# Tuning a helical minibinder against a MerR-type domain protein

A phenylalanine ends the chain of the target, an HTH merR-type domain-containing protein from Dethiosulfovibrio. It belongs to a largely helical region that mixes oily side chains with arginines and glutamates. The binder was a 66-residue miniprotein built from two helices. All structures and binding effects described here were computed, and none was measured in a laboratory.

Target sequence: MVEKLLSFKEVAGKAGLGESRARTLRERYLKAVPFVGEGRSRRYTEVAASVLSRADELEKQGKRGRTVLNELLGSGSEYGLEDLKEVIENLEGEVAFLKGELSSMRRESSSLRRRVFHLESRVVSLETSGWNLRDFLRSILSFLDEMLDF

Starting binder: MSEEEKRKAIERLERQGEVLGVLARRLREIEDDLSEEEKDIVEELKEFIESLEDEFQRMYNFVKSL

Modelled complex:
Amino acid sequence: MVEKLLSFKEVAGKAGLGESRARTLRERYLKAVPFVGEGRSRRYTEVAASVLSRADELEKQGKRGRTVLNELLGSGSEYGLEDLKEVIENLEGEVAFLKGELSSMRRESSSLRRRVFHLESRVVSLETSGWNLRDFLRSILSFLDEMLDF
Amino acid sequence: MSEEEKRKAIERLERQGEVLGVLARRLREIEDDLSEEEKDIVEELKEFIESLEDEFQRMYNFVKSL
């Protein structure tokens, strides 16, 4: 089952922590906090909330730095790996979907271009007539050349 | 896609949408003293423009959804 991806604000809320405290713990124990993405695209699962809550509890017990990190890694990293696998699979699916959509658009553009060439062939065979139609068809070809160039 | 890249793509597509509108208007303004074959071609073009508008809208919606 794919778990819901959360923002850091939502993670802090689920951990029962203020954002400032949650951010401090995240920075101190970043190696133990499961996430995907980089920079502003980081996303988290509920496991991240459990890790931050436990880190807060361990610090309140008087434990510090390396000791807290080692305890988090010993218990939290296996949960994080499964969540990360699910997120990676979802991202791979999104990439495949986007590639499929782009291929479909390219096929439709090719089909439309073939239809325009057929119409242009008909118009060219009409001597002296259809000058406006010929210009119109060339305008369509110019549009099609630029349409997928977004 | 960064927000800047998305914004630039949307702006370009909106300009392209204006071009498509001009093409559709030009089609409607072609004079009525056409031959029977030219009238057939114009009718086929009207159907083609509808297809093109549909595909353009699909592409525009795709980019906006990124």

Each design was made from, and compared with, the best one so far, called the reference. Mutations are always in the binder, and residues numbered above 66 belong to the target. The starting binder, the first reference, could not be placed on the target with confidence.

## The two binder helices

The first design, E37I+F48L, was disfavored by the calculation. It replaced an acid with a branched hydrocarbon and an aromatic ring with a smaller leucine, both in helix 2. No reliable pose emerged, so contacts could not explain the result.

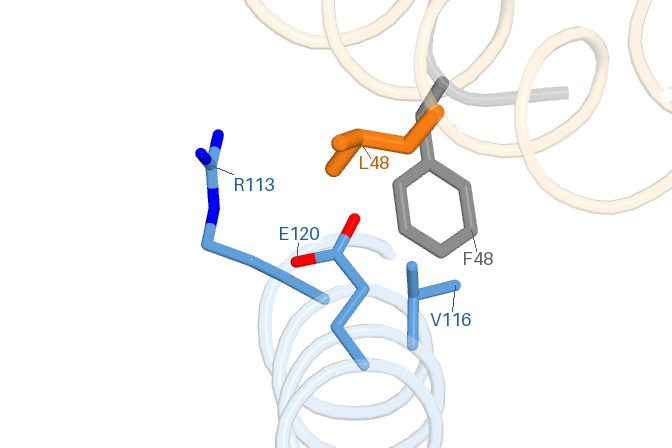
F48L near target R113, V116 and E120, with the old binder laid onto the new pose; in close-ups the old side chain is gray, the new one orange and target residues blue. Each close-up shows one of several predicted models, with close polar atoms joined by dashes; the description keeps to bonds found in a majority of the models.

E3K+E37Q left predicted affinity about unchanged. Reversing a charge early in helix 1 and neutralizing one in helix 2 did not settle the binder's position, and neither mutation was kept.

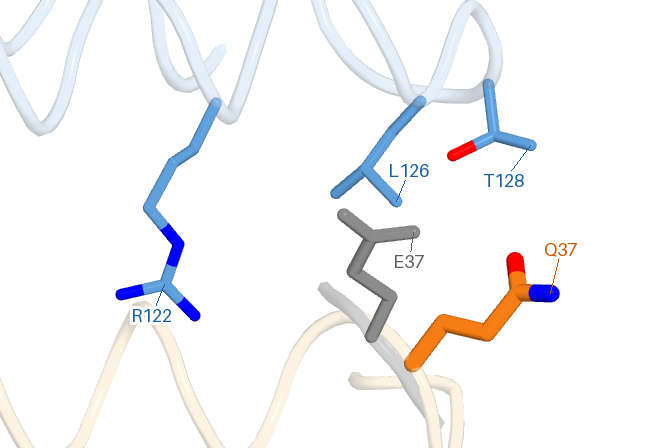
E37Q with target R122, L126 and T128.

With R12I+E47L, predicted affinity fell. Each helix traded a charged side chain for an oily one, but the added hydrophobic surface brought no well-defined interface.

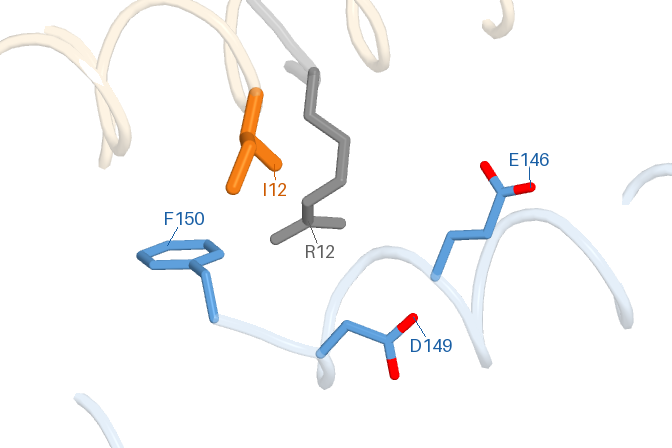
R12I beside target E146, D149 and F150.

L20V+E38T+F48W was predicted to be damaging. It put β-branched residues, which are generally poorer helix formers, into both helices and enlarged the ring at 48. The pose remained uncertain, as did the cause.

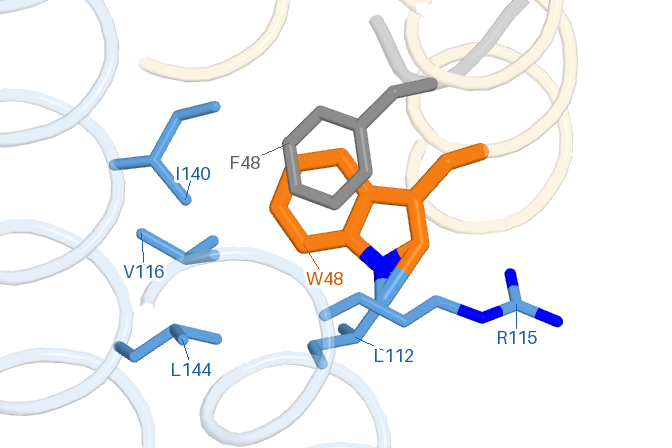
F48W with target L112, R115, V116, I140 and L144.

The calculation disfavored L27V+L52F. One leucine shrank in helix 1 and another became aromatic in helix 2, leaving the chemistry hydrophobic and the placement unresolved.

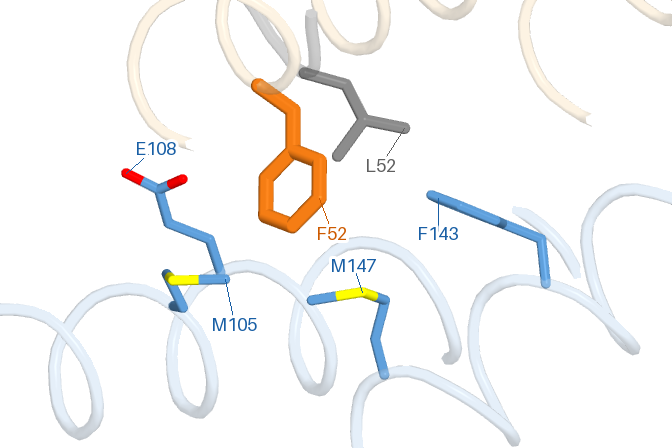
L52F near target M105, E108, F143 and M147, with the old binder laid onto the new pose.

For R26E+F56I, predicted affinity decreased. A charge was reversed in helix 1 and a ring removed from helix 2, with no dependable contacts to show which mattered.

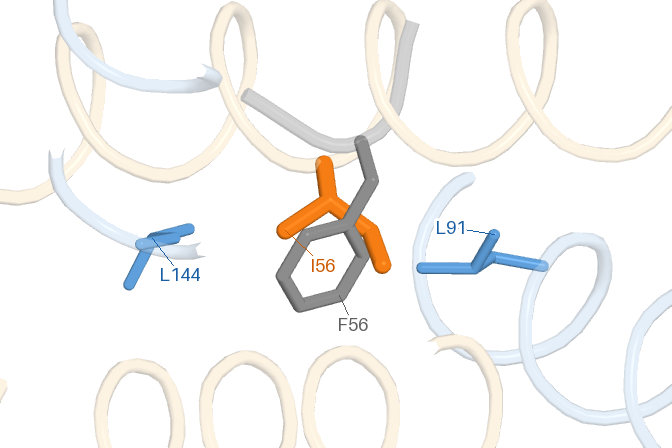
F56I near target L91 and L144, with the old binder laid onto the new pose.

L23M+L52D also lowered predicted affinity. Methionine kept position 23 in helix 1 oily, whereas aspartate made 52 short and charged. Burying such a charge is usually costly, though no trustworthy pose showed that happening here.

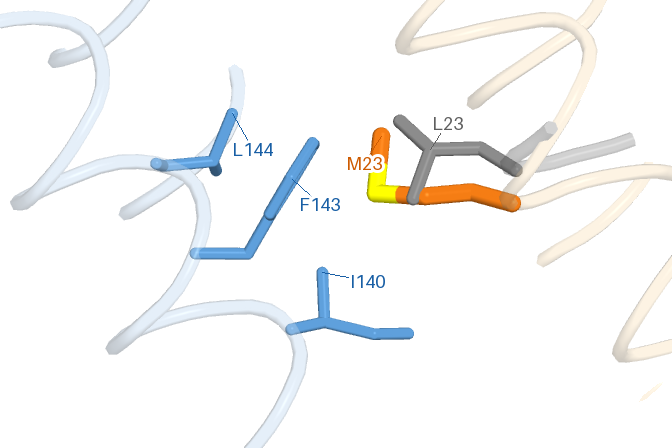
L23M near target I140, F143 and L144, with the old binder laid onto the new pose.

R26I+F48Y was disfavored by the calculation. It removed a positive charge from helix 1 and added a hydroxyl to the ring at 48, and the binding arrangement stayed ambiguous.

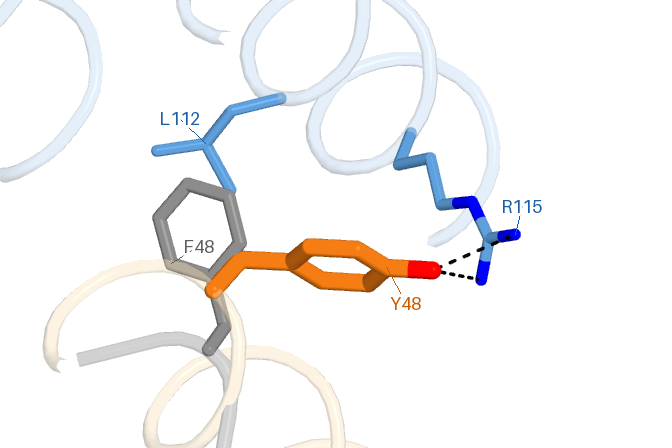
F48Y near target L112 and R115, with the old binder laid onto the new pose.

Under E37W+E38Q, predicted affinity fell. Two neighboring acids at the start of helix 2 became a large aromatic and a neutral amide without yielding a convincing complex. The starting binder was still the reference.

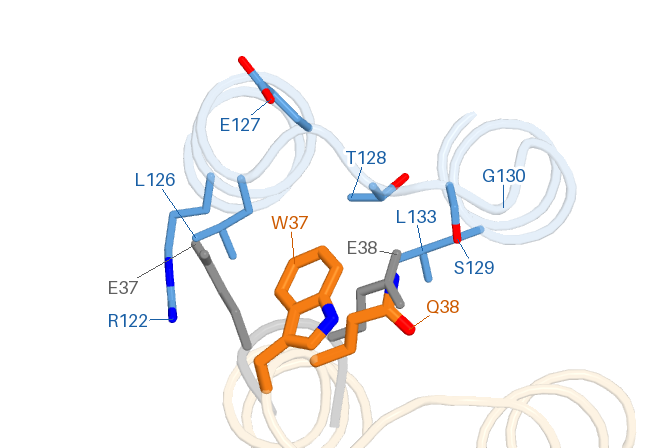
E37W+E38Q with target R122, L126, T128 and L133.

## The middle of the site, around target L112 and I140

F48L+L52M raised predicted affinity and became the reference. The binder now had a credible pose, with L48 resting against target L112, R115, V116 and I140. About one turn along helix 2, M52 met L112, I140 and F143.

Leucine and flexible methionine plausibly fitted this mostly hydrophobic surface better than the original pair. F48L had already appeared in a disfavored design alongside E37I, so it was no guarantee of a gain. Neither mutation was tested alone.

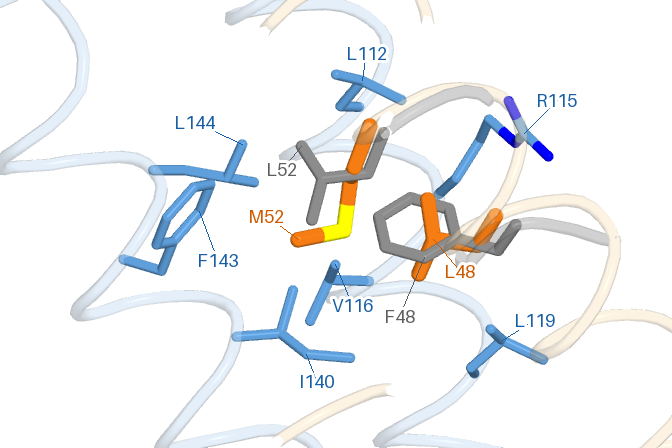
F48L+L52M among target L112, R115, V116, I140 and F143.

## The target's tail and the patch around E108

Q16K+E55H was favored by the calculation and carried forward. In helix 1, Q16 had hydrogen-bonded to the backbone of target E146. K16 kept that bond, added one to the backbone of D149, and lay against M147 and F150. Lysine can play both roles because its polar tip sits on a long hydrocarbon stem.

In helix 2, E55 had leaned on target M105 and E108, placing acid beside acid. H55 retained both neighbors, reached L112 and M147, and hydrogen-bonded to E108 and S109. Relief of charge repulsion may have helped. Elsewhere, binder L13 gained contact with F150 and R58 formed a salt bridge with E108, while L23 lost I140.

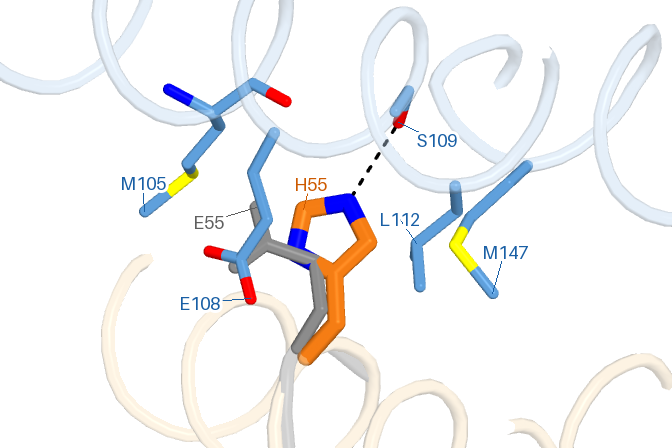
E55H with target M105, E108, S109, L112 and M147.

## Along helix 2, from target L133 to E101

R25K+I41L+L45I was predicted to be tolerated, with no clear gain, and was not kept. Neither arginine nor lysine at 25, in helix 1, steadily touched the target. L41 preserved the contacts of I41 with target R122 and V123 but lost L126. L45 had touched L119 and F136, whereas I45 touched L133, F136 and L137.

Near the binder's loop, S35 and E37 gained hydrogen bonds to T128, and E38 gained one to the G130 backbone. Binder L34 lost contact with L133.

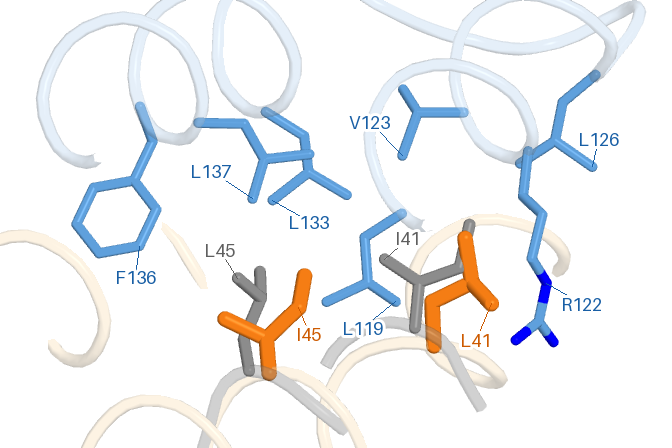
I41L+L45I with target L119, R122, V123, L126, L133, F136 and L137.

I41L+L45I, without the mutation at 25, likewise left predicted affinity about level, and the reference stood. L41 again gave up L126, while I45 held L119 and F136 and added L133 and L137. Binder E38 bonded to the G130 backbone and I49 reached F136.

The similar outcomes suggested that R25K mattered little. They also showed that extra contacts need not raise predicted affinity: these swaps between isomers may simply have redistributed the packing.

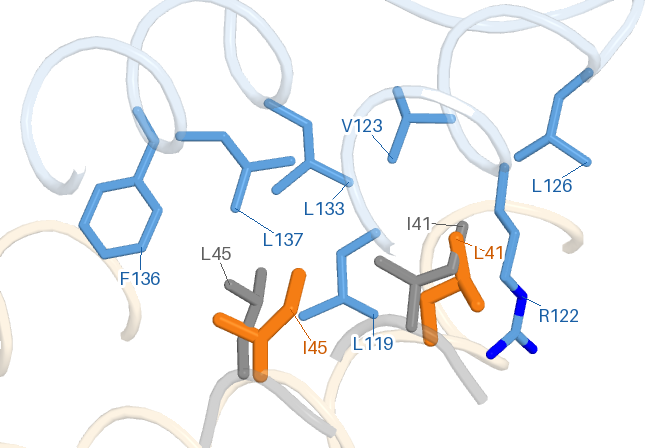
I41L+L45I between target L119, R122 and V123 and target L133, F136 and L137.

S35M+S51Q+M52Y made predicted affinity fall sharply, and the binder lost its defined pose. S35, in the loop, had only grazed target T128, but S51 had hydrogen-bonded to R115 and M52 had nestled against L112, I140, F143 and L144.

A rigid, hydroxyl-bearing ring may have been hard to accommodate at 52, consistent with the disfavored design carrying phenylalanine there. The longer side chain at 51 could also have disturbed the bond to R115. All three mutations were discarded.

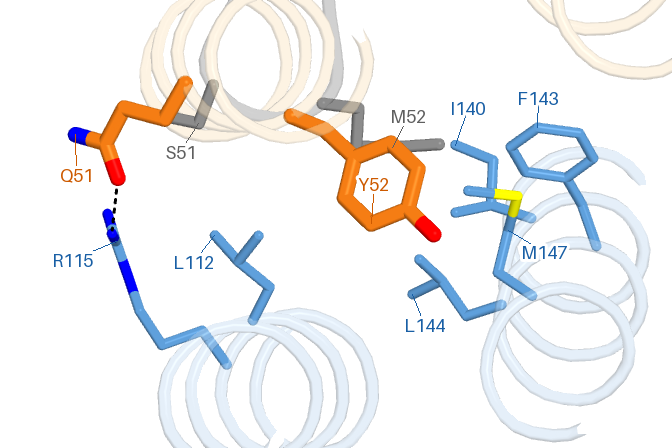
S51Q+M52Y with target L112, R115, I140, F143, L144 and M147.

Next came E44D+L45I+R58Y, which was predicted to be advantageous and became the reference. The shorter D44 kept the salt bridge that E44 had made with target R122, while giving up L119. I45 also left L119, retaining F136 and adding L137. R58 had formed salt bridges with E101 and E108 and a hydrogen bond with S104. Y58 instead hydrogen-bonded to E101 and maintained the packing against M105.

Binder V42 gained L133 and I49 gained F136. However, I30 lost F136, L66 lost L98, and H55 lost its hydrogen bond to E108. These exchanges did not readily explain the improvement. Tyrosine may have covered M105 better than arginine, and L45I had brought no gain when paired with I41L, but no single mutation could be credited.

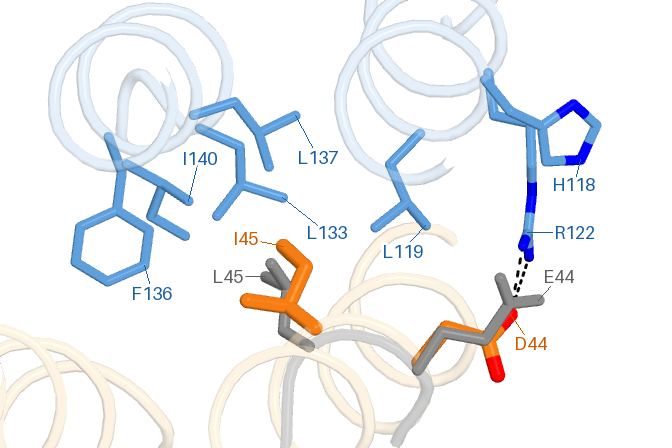
E44D+L45I with target L119, R122, F136 and L137.

E38N+L48F+F62V was strongly disfavored by the calculation. No dependable pose survived, and the reference stayed in place. E38 had rested on target L133, L48 on L112, R115, V116, L119 and I140, and F62 on L98, E101 and M105. The design thus shortened contacting side chains at both ends of helix 2 while restoring a ring at its center. Either lost packing or crowding could have been responsible.

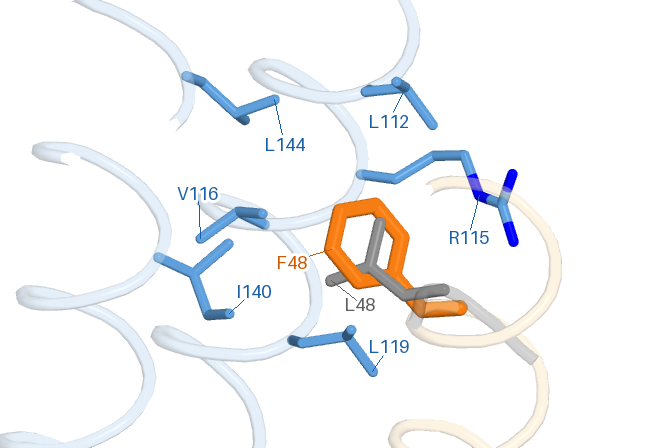
L48F among target L112, R115, V116, L119 and I140.

## Helix 1 and the stretch from target F136 to F150

With L13V+K16V+L48F, predicted affinity decreased steeply, the pose became uncertain, and nothing was kept. L13 had touched target F150. K16 had lain along F143, M147 and F150 while bonding to the backbones of E146 and D149. Valine has less reach than either and cannot form side-chain hydrogen bonds.

L48F, which again replaced the leucine beside L112 and V116, had now appeared in two strongly disfavored designs. That suggested a poor fit for the ring, although other contacting residues had changed both times.

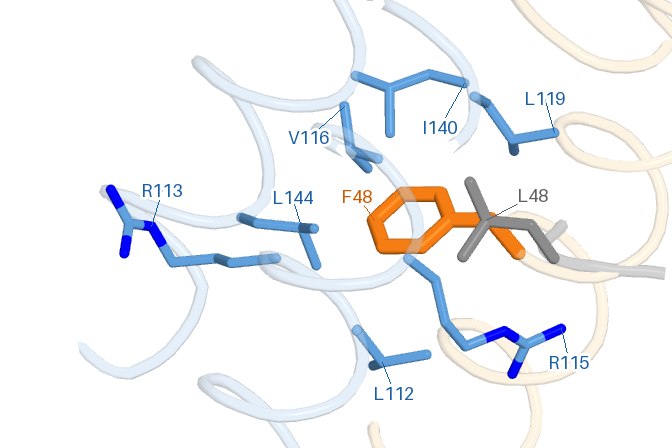
L48F near target L112, R115, V116, L119 and I140, with the variant laid onto the earlier design's pose.

L20A+L23I increased predicted affinity by a large margin and was adopted. L20 had pressed on target F143, whereas A20 only brushed M147. L23 had touched F136 and F143, and I23 now touched I140 and F143.

The rest of helix 1 adjusted too. V19 gained M147, L27 gained I140, and K16 exchanged its backbone bond to E146 for one to M147. Binder A9 lost F150 and K16 lost F143. Removing bulk at 20 may have let the helix seat more comfortably, with alanine also supporting helical structure. The contribution of the reshaped side chain at 23 could not be separated from this.

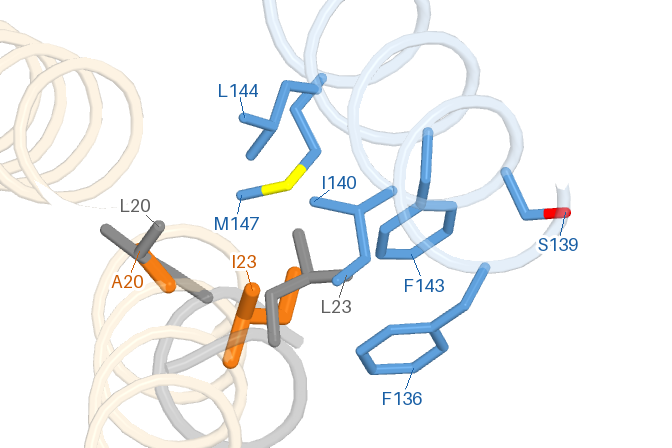
L20A+L23I with target F136, I140, F143 and M147.

## The modelled complex

That design was the best overall, with a confidently modelled interface and predicted affinity far above that of the start. It carried Q16K+L20A+L23I+E44D+L45I+F48L+L52M+E55H+R58Y.

Final binder: MSEEEKRKAIERLERKGEVAGVIARRLREIEDDLSEEEKDIVEDIKELIESMEDHFQYMYNFVKSL

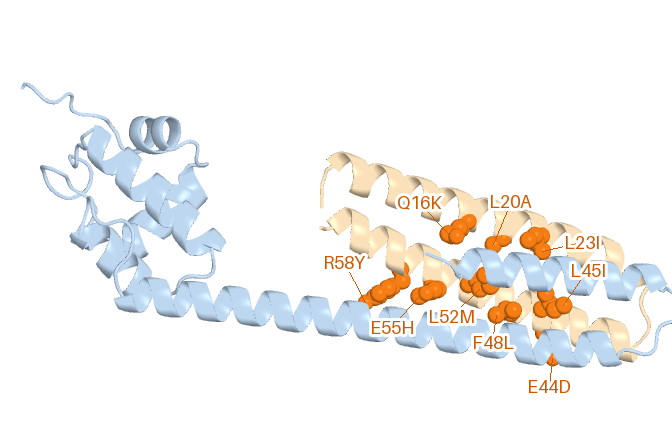
The whole final complex, with the target pale blue, the binder pale orange and side chains that differ from the start shown as orange spheres.

## What this target wants from a binder

The predictions favored a core of non-aromatic hydrophobic side chains on helix 2. In the final model, L48 covered target L112, R115, V116 and L119, and M52 met L112, L144 and L148. Binder I41, V42, I45 and I49 extended that strip. Aromatic rings sat farther along, with F56 on M147 and F150, and F62 on L98, E101 and M105.

On helix 1, the favored combination was a small residue at 20 among aliphatic ones at 19, 23 and 27, which together covered target I140, F143 and M147. L13 and the long K16 held the target's tail, where lysine offered both packing and backbone hydrogen bonds.

Around the core, the calculations favored keeping polar partners for polar target residues: an acid at 44 for R122, serine at 51 for R115, histidine at 55 for S109 and tyrosine at 58 for E101. They argued against aromatic rings at 48 or 52, an acid at 52, and shortening the side chains at 13, 16, 38 or 62. Because every design combined mutations, these preferences were inferred from combinations, and whether any of the binders really binds remained unknown.